# Sequence changes in a minibinder against Ixodidae dynein axonemal assembly factor 1 homolog

The target is dynein axonemal assembly factor 1 homolog from Ixodidae.

Target sequence: MPITLQSNRIVKLEGLEKNRELCHLYISHNGIEQIENLENNIKLETLDLAANRIKHLKNIDHLVNIEEFWFNDNQIESFEEIEVLKHFPKLATVYLANNPIEKNPMYRRKIMMVSPTVTQIDATMCRK

Starting binder sequence: MEEEEEDESERERRRALIKLISRLDRLLDAIGDGDYYENEYVIFINSNPEEVVRDIIERIEEILEDMKEEE

In silico complex, binder last:
Amino acid sequence: MPITLQSNRIVKLEGLEKNRELCHLYISHNGIEQIENLENNIKLETLDLAANRIKHLKNIDHLVNIEEFWFNDNQIESFEEIEVLKHFPKLATVYLANNPIEKNPMYRRKIMMVSPTVTQIDATMCRK
Amino acid sequence: MEEEEEDESERERRRALIKLISRLDRLLDAIGDGDYYENEYVIFINSNPEEVVRDIIERIEEILEDMKEEE
């Protein structure tokens, strides 16, 4: 293999300022620690930052068109972080498995309370 | 198309599987042999495309296992 693996791990989310029409962003399996620089990407429907190093779900409350929220395998611990999901009226799919927050027995219930539109949490459909 | 004989929970799981499979198809087509793809509506940046594919397959397998538990 060439040295591609050494040169291509991203640790900073940037460079998307002109991508105003972007609907689907897939940046999983990188080393991103902070969600930032998405101010102009208001048409995002899919945000996939799974398998990064994110602890805080900041700077995304303006992304009101999100339908798929893929943040599994990060470092999110607190229910305070998932309050951001209340800003996504179209939210249908949430993946937050393999974060510390998943160990809390209220994990699924809290997500469903914050987002009444969600129909799938991880691999399991939501029941009424 | 939908089968009216399936219960609602099974229909939701089937739709979730179809979405994941369609997403896998689009990601595989988009990334080809590289770890970067961009057009006006989609950006894909991944340091290990095999891990992304494996993650999606795992999610499909988990949904299938969840369906067996409800039979």

All structures here are modeled, and every effect on binding is a prediction rather than a measurement.

## 1. L20E and N46P

The starting binder, which serves as the baseline, is altered by L20E and N46P. Its L20, in helix 1, rests on target W70, and its loop residue N46 hydrogen-bonds to target S28. The swaps are predicted to loosen its grip and are dropped. The variant cannot be placed reliably on the target. A charge against tryptophan and a proline constraining the loop are both plausible costs, but their effects cannot be separated.

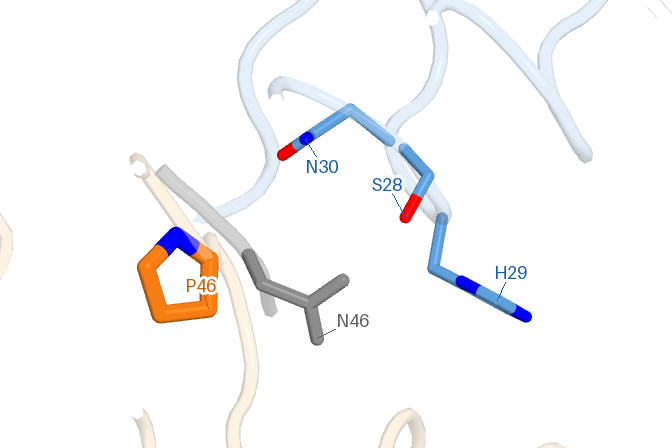
Binder swap N46P near target S28, H29 and N30, with the old side chain in gray, the new one in orange and target residues in blue. Each close-up shows one of several predicted models, with close polar atoms joined by dashes; some don't hold up in repeat predictions, and the text doesn't count them.

## 2. E62W

E62W replaces a glutamate in binder helix 2 that lies against target A123. Predicted affinity after the swap is essentially unchanged, and the baseline stays. The binding geometry is uncertain, so it is unclear whether the tryptophan reaches the target.

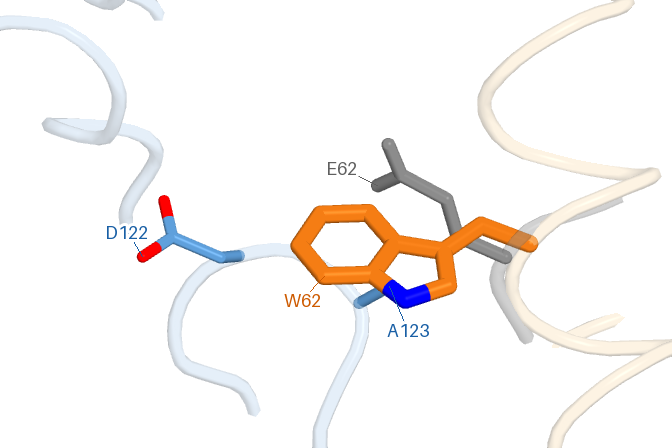
Binder swap E62W beside target D122 and A123.

## 3. I18T, V52A and I63V

This design combines I18T in helix 1 with V52A and I63V in helix 2. Binder I18 has no stable target contact, V52 grazes target S28, and I63 grazes target Y95, Q120 and A123. Together the swaps leave predicted binding about as it is, and none is kept. Binder T18 still has no partner, A52 brushes target S28 and H29, and V63 settles against target A123. The trimmed side chains seem to contribute little to this baseline.

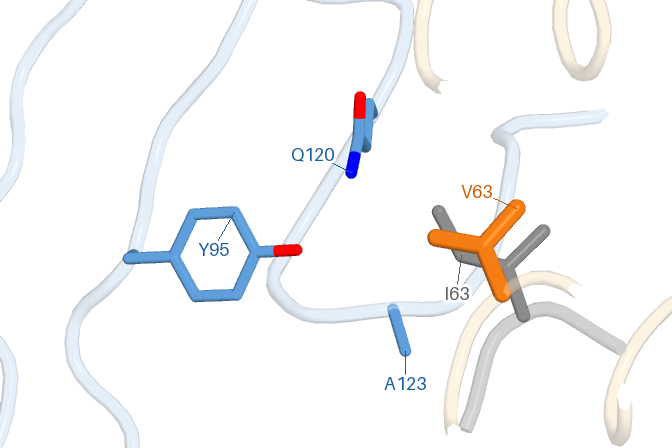
Binder swap I63V with target Y95, Q120 and A123.

## 4. R23E and F44M

R23E and F44M change two binder residues that lean on target Y26, from helix 1 and strand 2 respectively. Binder R23 also contacts target W70 and forms salt bridges with target D48 and E68. If both swaps were made, binding would be expected to suffer, so the baseline stands. Modeling gives no dependable arrangement for the complex. Repulsion between the new glutamate and the target's acidic pair is a reasonable explanation, although loss of the phenylalanine ring may also matter.

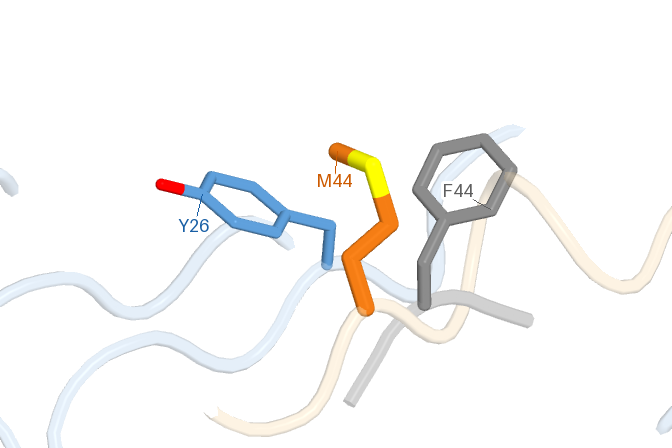
Binder swap F44M next to target Y26.

## 5. E38Q and Y41V

E38Q replaces a binder strand 1 residue that hydrogen-bonds to target N19. Y41V replaces a loop residue that rests on target E21 and pairs with the backbone of target C23 and H24. In the predictions, this set underperforms the baseline and is discarded. With no trustworthy model of the bound variant, the cause remains open, though a β-branched valine might suit the loop's shape poorly.

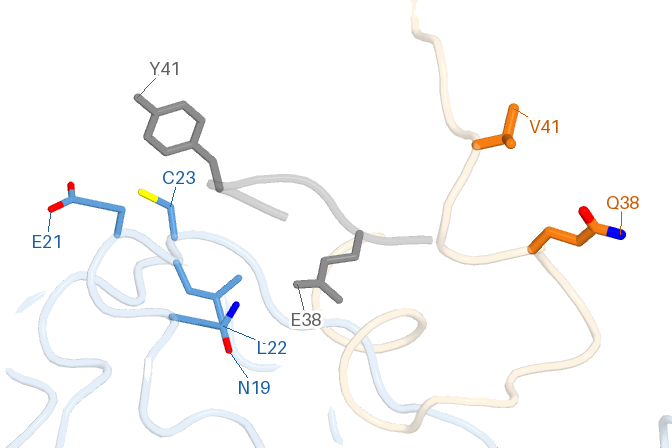
Binder swaps Y41V and E38Q, laid onto the earlier design's pose, with target N19, E21, L22 and C23.

## 6. R13Y, R26Y and Y41N

The binder is altered by R13Y and R26Y in helix 1 and by Y41N in the loop. Its R13 lies on target M125, its R26 has no lasting target contact, and its Y41 meets target E21, C23 and H24. The predicted grip tightens, and this design becomes the baseline.

Binder Y13 stays on target M125, and binder Y26 now meets the target's own Y26. Binder N41 keeps the backbone pairing, contacts target C23 and hydrogen-bonds to the backbone of target E21. Elsewhere, binder K19 reaches target E68, and the hydrogen bonds to target S28 and N30 pass from binder N46 and I45 to binder R23 and S47. Added aromatic packing and the asparagine's hydrogen bond may both help, but no single swap can be credited.

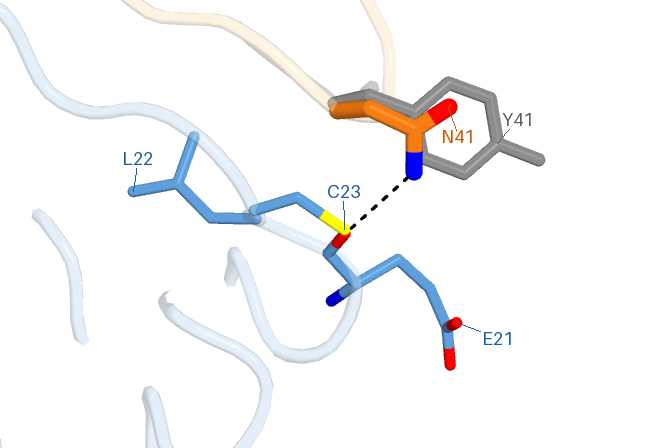
Binder swap Y41N with target E21, L22 and C23.

## 7. S9Y

S9Y enlarges a residue in binder helix 1 that has no consistent contact with the target. Computed affinity after the swap is about the same, and serine is retained. The tyrosine reaches target R127, but this contact near the end of the target chain may be too exposed to add much.

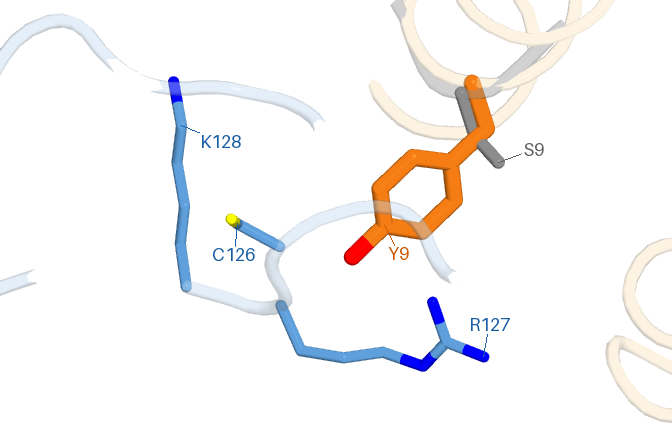
Binder swap S9Y near target C126, R127 and K128.

## 8. E12A

E12A shortens a glutamate in binder helix 1 that hydrogen-bonds to target T119 and lies against target M125. The swap leaves modeled binding much as it is and is not adopted. Alanine keeps the methionine contact and gives up the hydrogen bond, which suggests that this bond brings little net benefit.

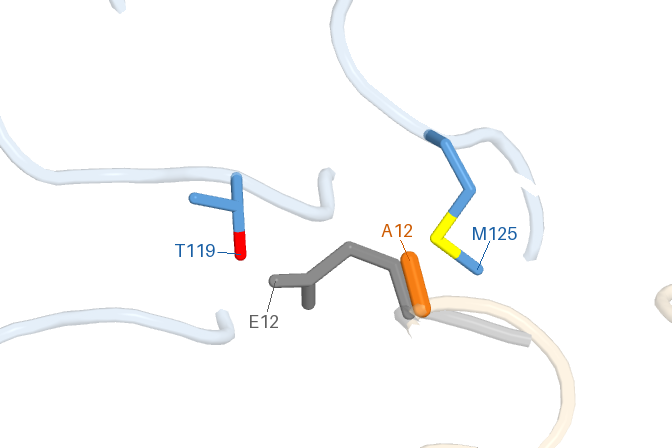
Binder swap E12A with target T119 and M125.

## 9. E12L

E12L replaces the same binder glutamate, beside target T119 and M125, with leucine. With this swap, binding is expected to improve, and the design becomes the baseline. Leucine fits against both target residues. Because alanine removes the charge without a predicted gain, the benefit probably comes from the larger nonpolar surface that leucine presents to the threonine and methionine.

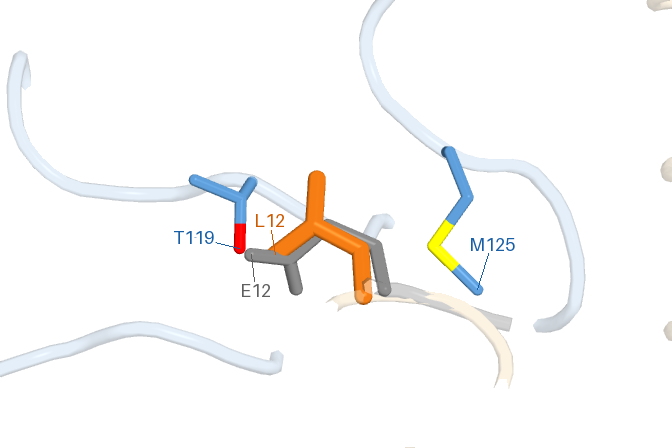
Binder swap E12L with target T119 and M125.

## 10. K19Q and G34F

K19Q changes a lysine in binder helix 1 that lies along target E68, and G34F changes a loop glycine with no stable target contact. The pair is predicted to fall short of the baseline and is dropped. Binder Q19 contacts target E68 and hydrogen-bonds to target T93, while F34 finds no partner. Binder R15 loses its salt bridge to target E68 and its hydrogen bond to target T93, bonding instead to target T119, and binder R23 takes up the salt bridge. Either this rearrangement or the loss of a flexible glycine could be responsible.

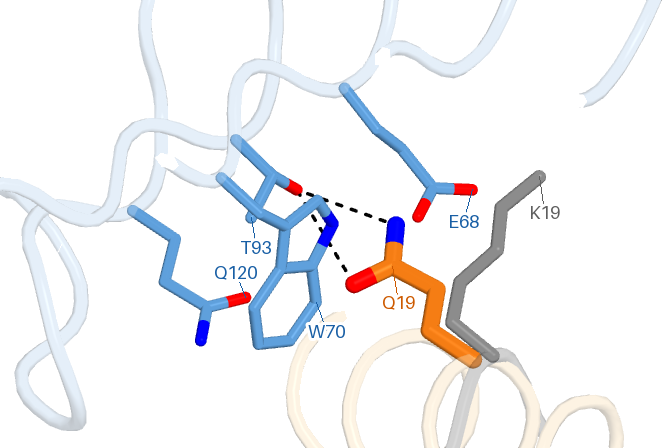
Binder swap K19Q among target E68, W70, T93 and Q120.

## 11. E10K

The binder is altered by E10K, a charge reversal at a helix 1 position without a regular target contact. Its modeled grip loosens, so glutamate stays. The lysine does not engage the target either, and distant binder S47 moves a hydrogen bond from the backbone of target H29 to that of target N8. These contacts do not explain the result.

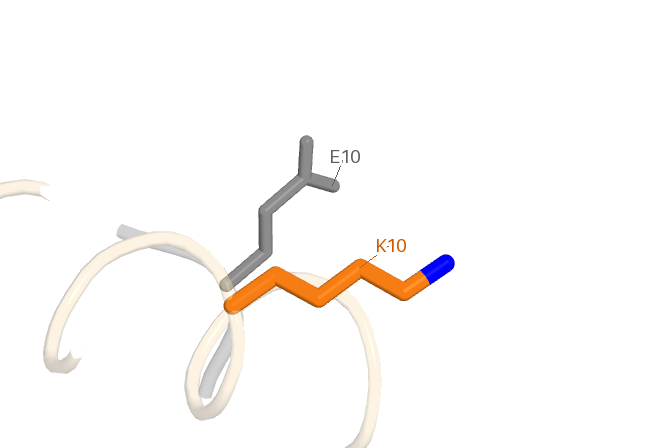
Binder swap E10K, with no target residue close enough to be drawn.

## 12. S9Y alongside L12

S9Y is now made in the baseline carrying L12, where binder S9 still lacks a target partner. Predicted affinity is about unchanged, and the swap is set aside. The ring touches target M125 as well as R127. Binder S47 shifts as in design 11, and binder D55 comes near the like-charged target D73. Extra packing at this edge again appears to offer little.

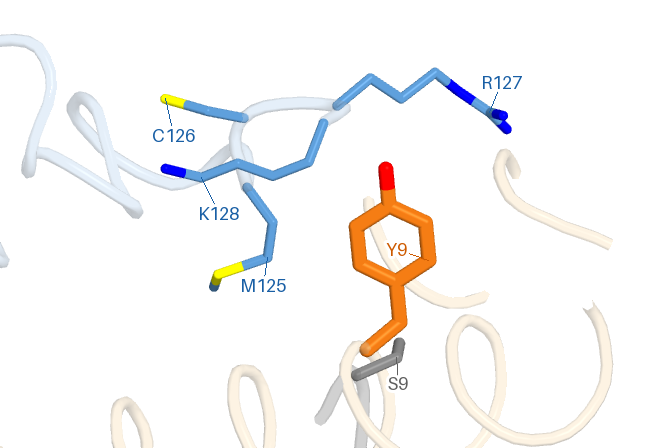
Binder swap S9Y with target M125, C126, R127 and K128.

## 13. S9E, D35G and V52S

This design combines S9E, D35G and V52S. Binder S9 and loop residue D35 have no persistent target contacts, whereas V52 rests on target H29 in this baseline. The swaps weaken predicted binding and are not carried forward. Binder E9 forms a salt bridge with target R127, G35 remains unengaged, and S52 only skims target S28 and H29. Hydrogen bonds also shift, with losses including binder E38 to target N19 and binder S47 to target N30. Reduced packing on the histidine may outweigh the new salt bridge, although no swap is isolated.

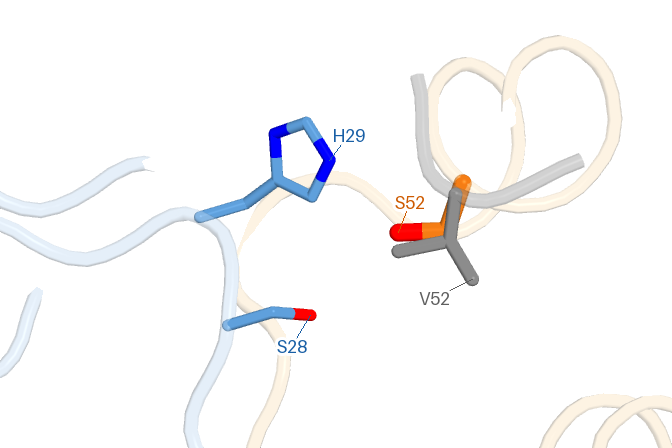
Binder swap V52S beside target S28 and H29.

## 14. Y26Q and D66F

Y26Q removes the binder ring that meets target Y26. D66F replaces a helix 2 aspartate that contacts target T124 and hydrogen-bonds to the backbone of target M125. If both were made, binding would be expected to fall sharply, and the baseline is kept. Binder Q26 scarcely reaches target Y26, and F66 lies on target A123 and T124 without the hydrogen bond. Binder R15 also loses its links to target E68 and T93. The large drop may reflect disturbance at several sites at once.

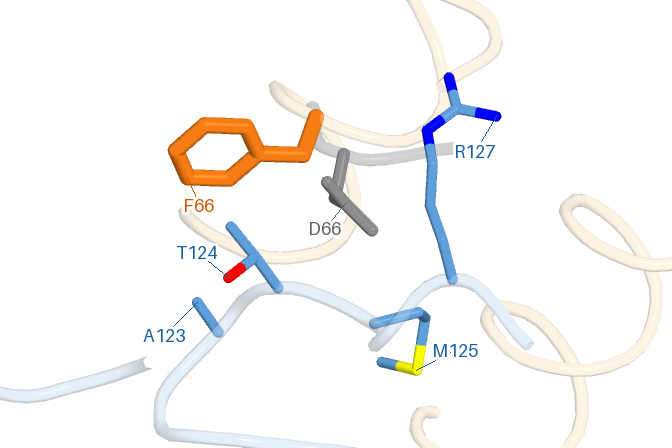
Binder swap D66F with target A123, T124, M125 and R127.

## 15. N46T and R59M

N46T changes a binder loop residue that has no firm target contact in this baseline, and R59M changes a helix 2 residue lying on target Y95. This set is predicted to outperform the baseline and replaces it.

Binder M59 spans target W70 and Y95, and T46 hydrogen-bonds to the backbone of target S28. The backbone of binder S47 now bonds to target H29 and N30, replacing its earlier bond to N30. Binder D55 gains a hydrogen bond to target H29, while binder R23 loses its bond to target S28. Flexible, nonpolar methionine plausibly suits the aromatic patch, and threonine may seat the loop better, but their shares are unknown.

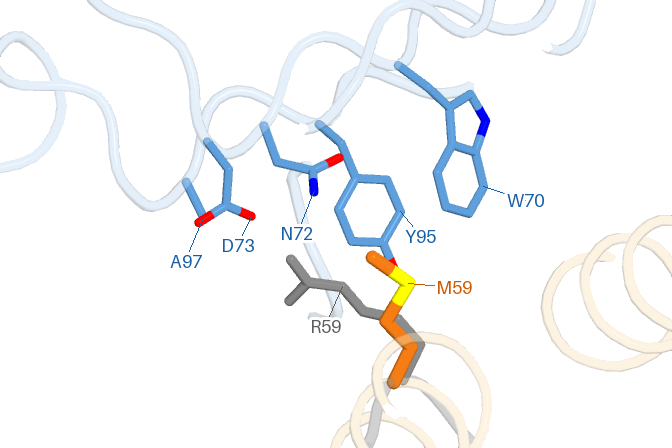
Binder swap R59M among target W70, N72, D73, Y95 and A97.

## 16. S9Y, A16S and E51A

The binder is altered by S9Y and A16S in helix 1 and E51A in helix 2. Its S9 has no regular partner, A16 lightly touches target Q120 and M125, and E51 rests on target H29. The predicted grip stays about as it is, so the baseline is unchanged. Binder Y9 contacts target M125 and R127, S16 hydrogen-bonds to target Q120, and A51 still meets target H29. Binder Y13 gains a hydrogen bond to target R127, while S47 loses its backbone bond to target N30. These changes may be minor or may cancel.

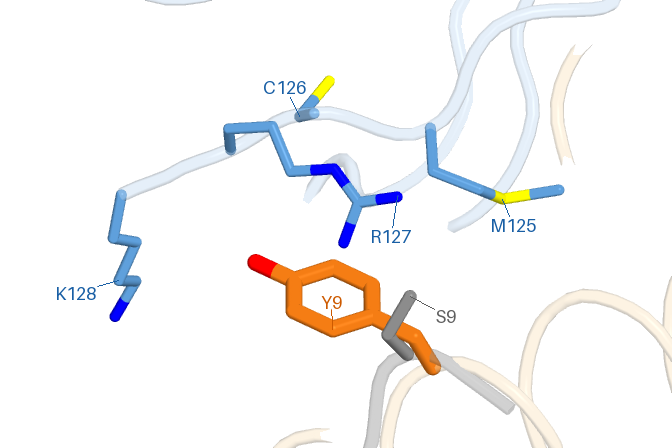
Binder swap S9Y near target M125, C126, R127 and K128.

## 17. D35G and D66K

D35G and D66K remove two binder aspartates. The first grazes target L5, and the second contacts target T124 and bonds to the backbone of target M125. Computed affinity after these swaps is roughly unchanged, and neither is kept. Binder G35 brushes target N8, and K66 lies against target A123 without the hydrogen bond. Binder K19 and R23 gain salt bridges to target E68, so the lost bond is apparently either dispensable or compensated.

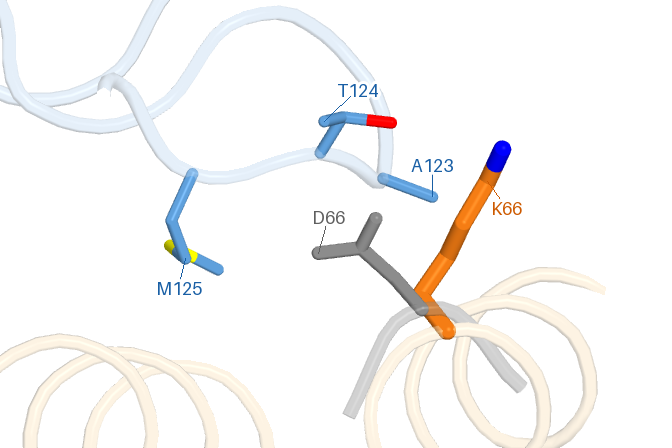
Binder swap D66K with target A123, T124 and M125.

## 18. D66Y

D66Y alone replaces the binder aspartate beside target T124 and M125. The swap weakens predicted binding and is dropped. Like phenylalanine in design 14, tyrosine rests on target A123 and T124 and lacks the hydrogen bond. Since the lysine design also lacks that bond without a predicted penalty, a bulky, rigid ring may simply fit this site poorly.

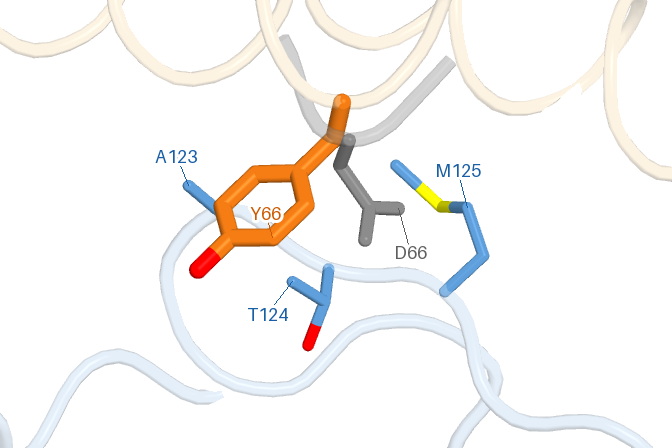
Binder swap D66Y with target A123, T124 and M125.

## 19. V52A and I63V

V52A and I63V trim binder helix 2 residues that now sit against target H29 and A123, respectively. The pair underperforms the baseline in the predictions and is not adopted. Both smaller residues keep their partners, binder D55 packs against target H29, and binder D66 loses its bond to the backbone of target M125. The same swaps are tolerated alongside I18T in design 3, where the original side chains only graze the target. Their bulk may matter more once helix 2 is closely seated.

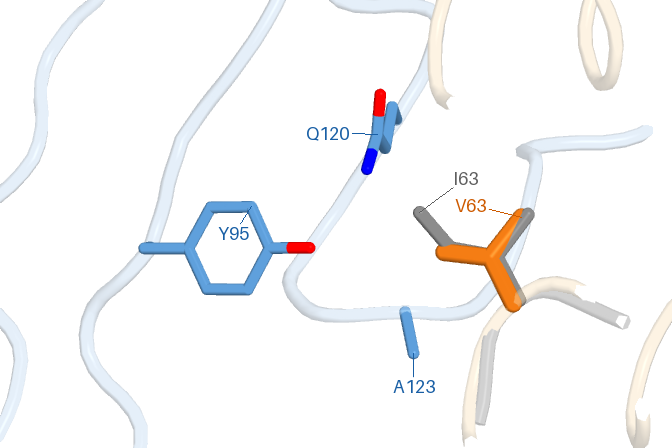
Binder swap I63V near target Y95, Q120 and A123.

## Final design and what the predictions favor

The best design is design 15, which carries E12L, R13Y, R26Y, Y41N, N46T and R59M. It is predicted to bind far better than the starting binder, and its interface is modeled with confidence.

Final binder sequence: MEEEEEDESERLYRRALIKLISRLDYLLDAIGDGDYYENENVIFITSNPEEVVRDIIEMIEEILEDMKEEE

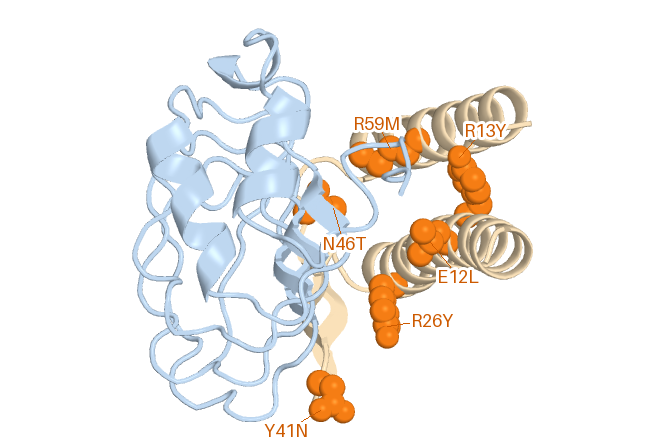
The final complex, with the target in pale blue, the binder in pale orange and side chains that differ from the start as orange spheres.

The predictions favor a binder whose residues 41 to 45 pair with the backbone of target C23, H24 and Y26, with hydrophobic side chains at binder positions 42 to 45. Compact polar residues flank this strand: binder N41 bonds to target E21, and binder T46 and S47 bond to the target loop from S28 to N30.

On the helices, the predictions favor nonpolar cover for the target's exposed methionine and aromatic rings. Binder L12 against target T119 and M125 is the only gain traced to a single swap. Binder Y13 on target M125, binder Y26 on target Y26 and binder M59 across target W70 and Y95 are supported as parts of combinations. The favored design also retains L20 against target W70, basic R15, K19 and R23 near target D48 and E68, and V52, I63 and D66 along helix 2.

The predictions argue against lysine at binder position 10, an aromatic ring at 66, and trimming both 52 and 63 once they are seated. On evidence from combined swaps only, they also disfavor acidic residues at binder positions 20 and 23, glutamine at 19 or 26, valine at 41, proline at 46 and serine at 52. A large aromatic residue at binder position 9 or 62 brings no predicted gain.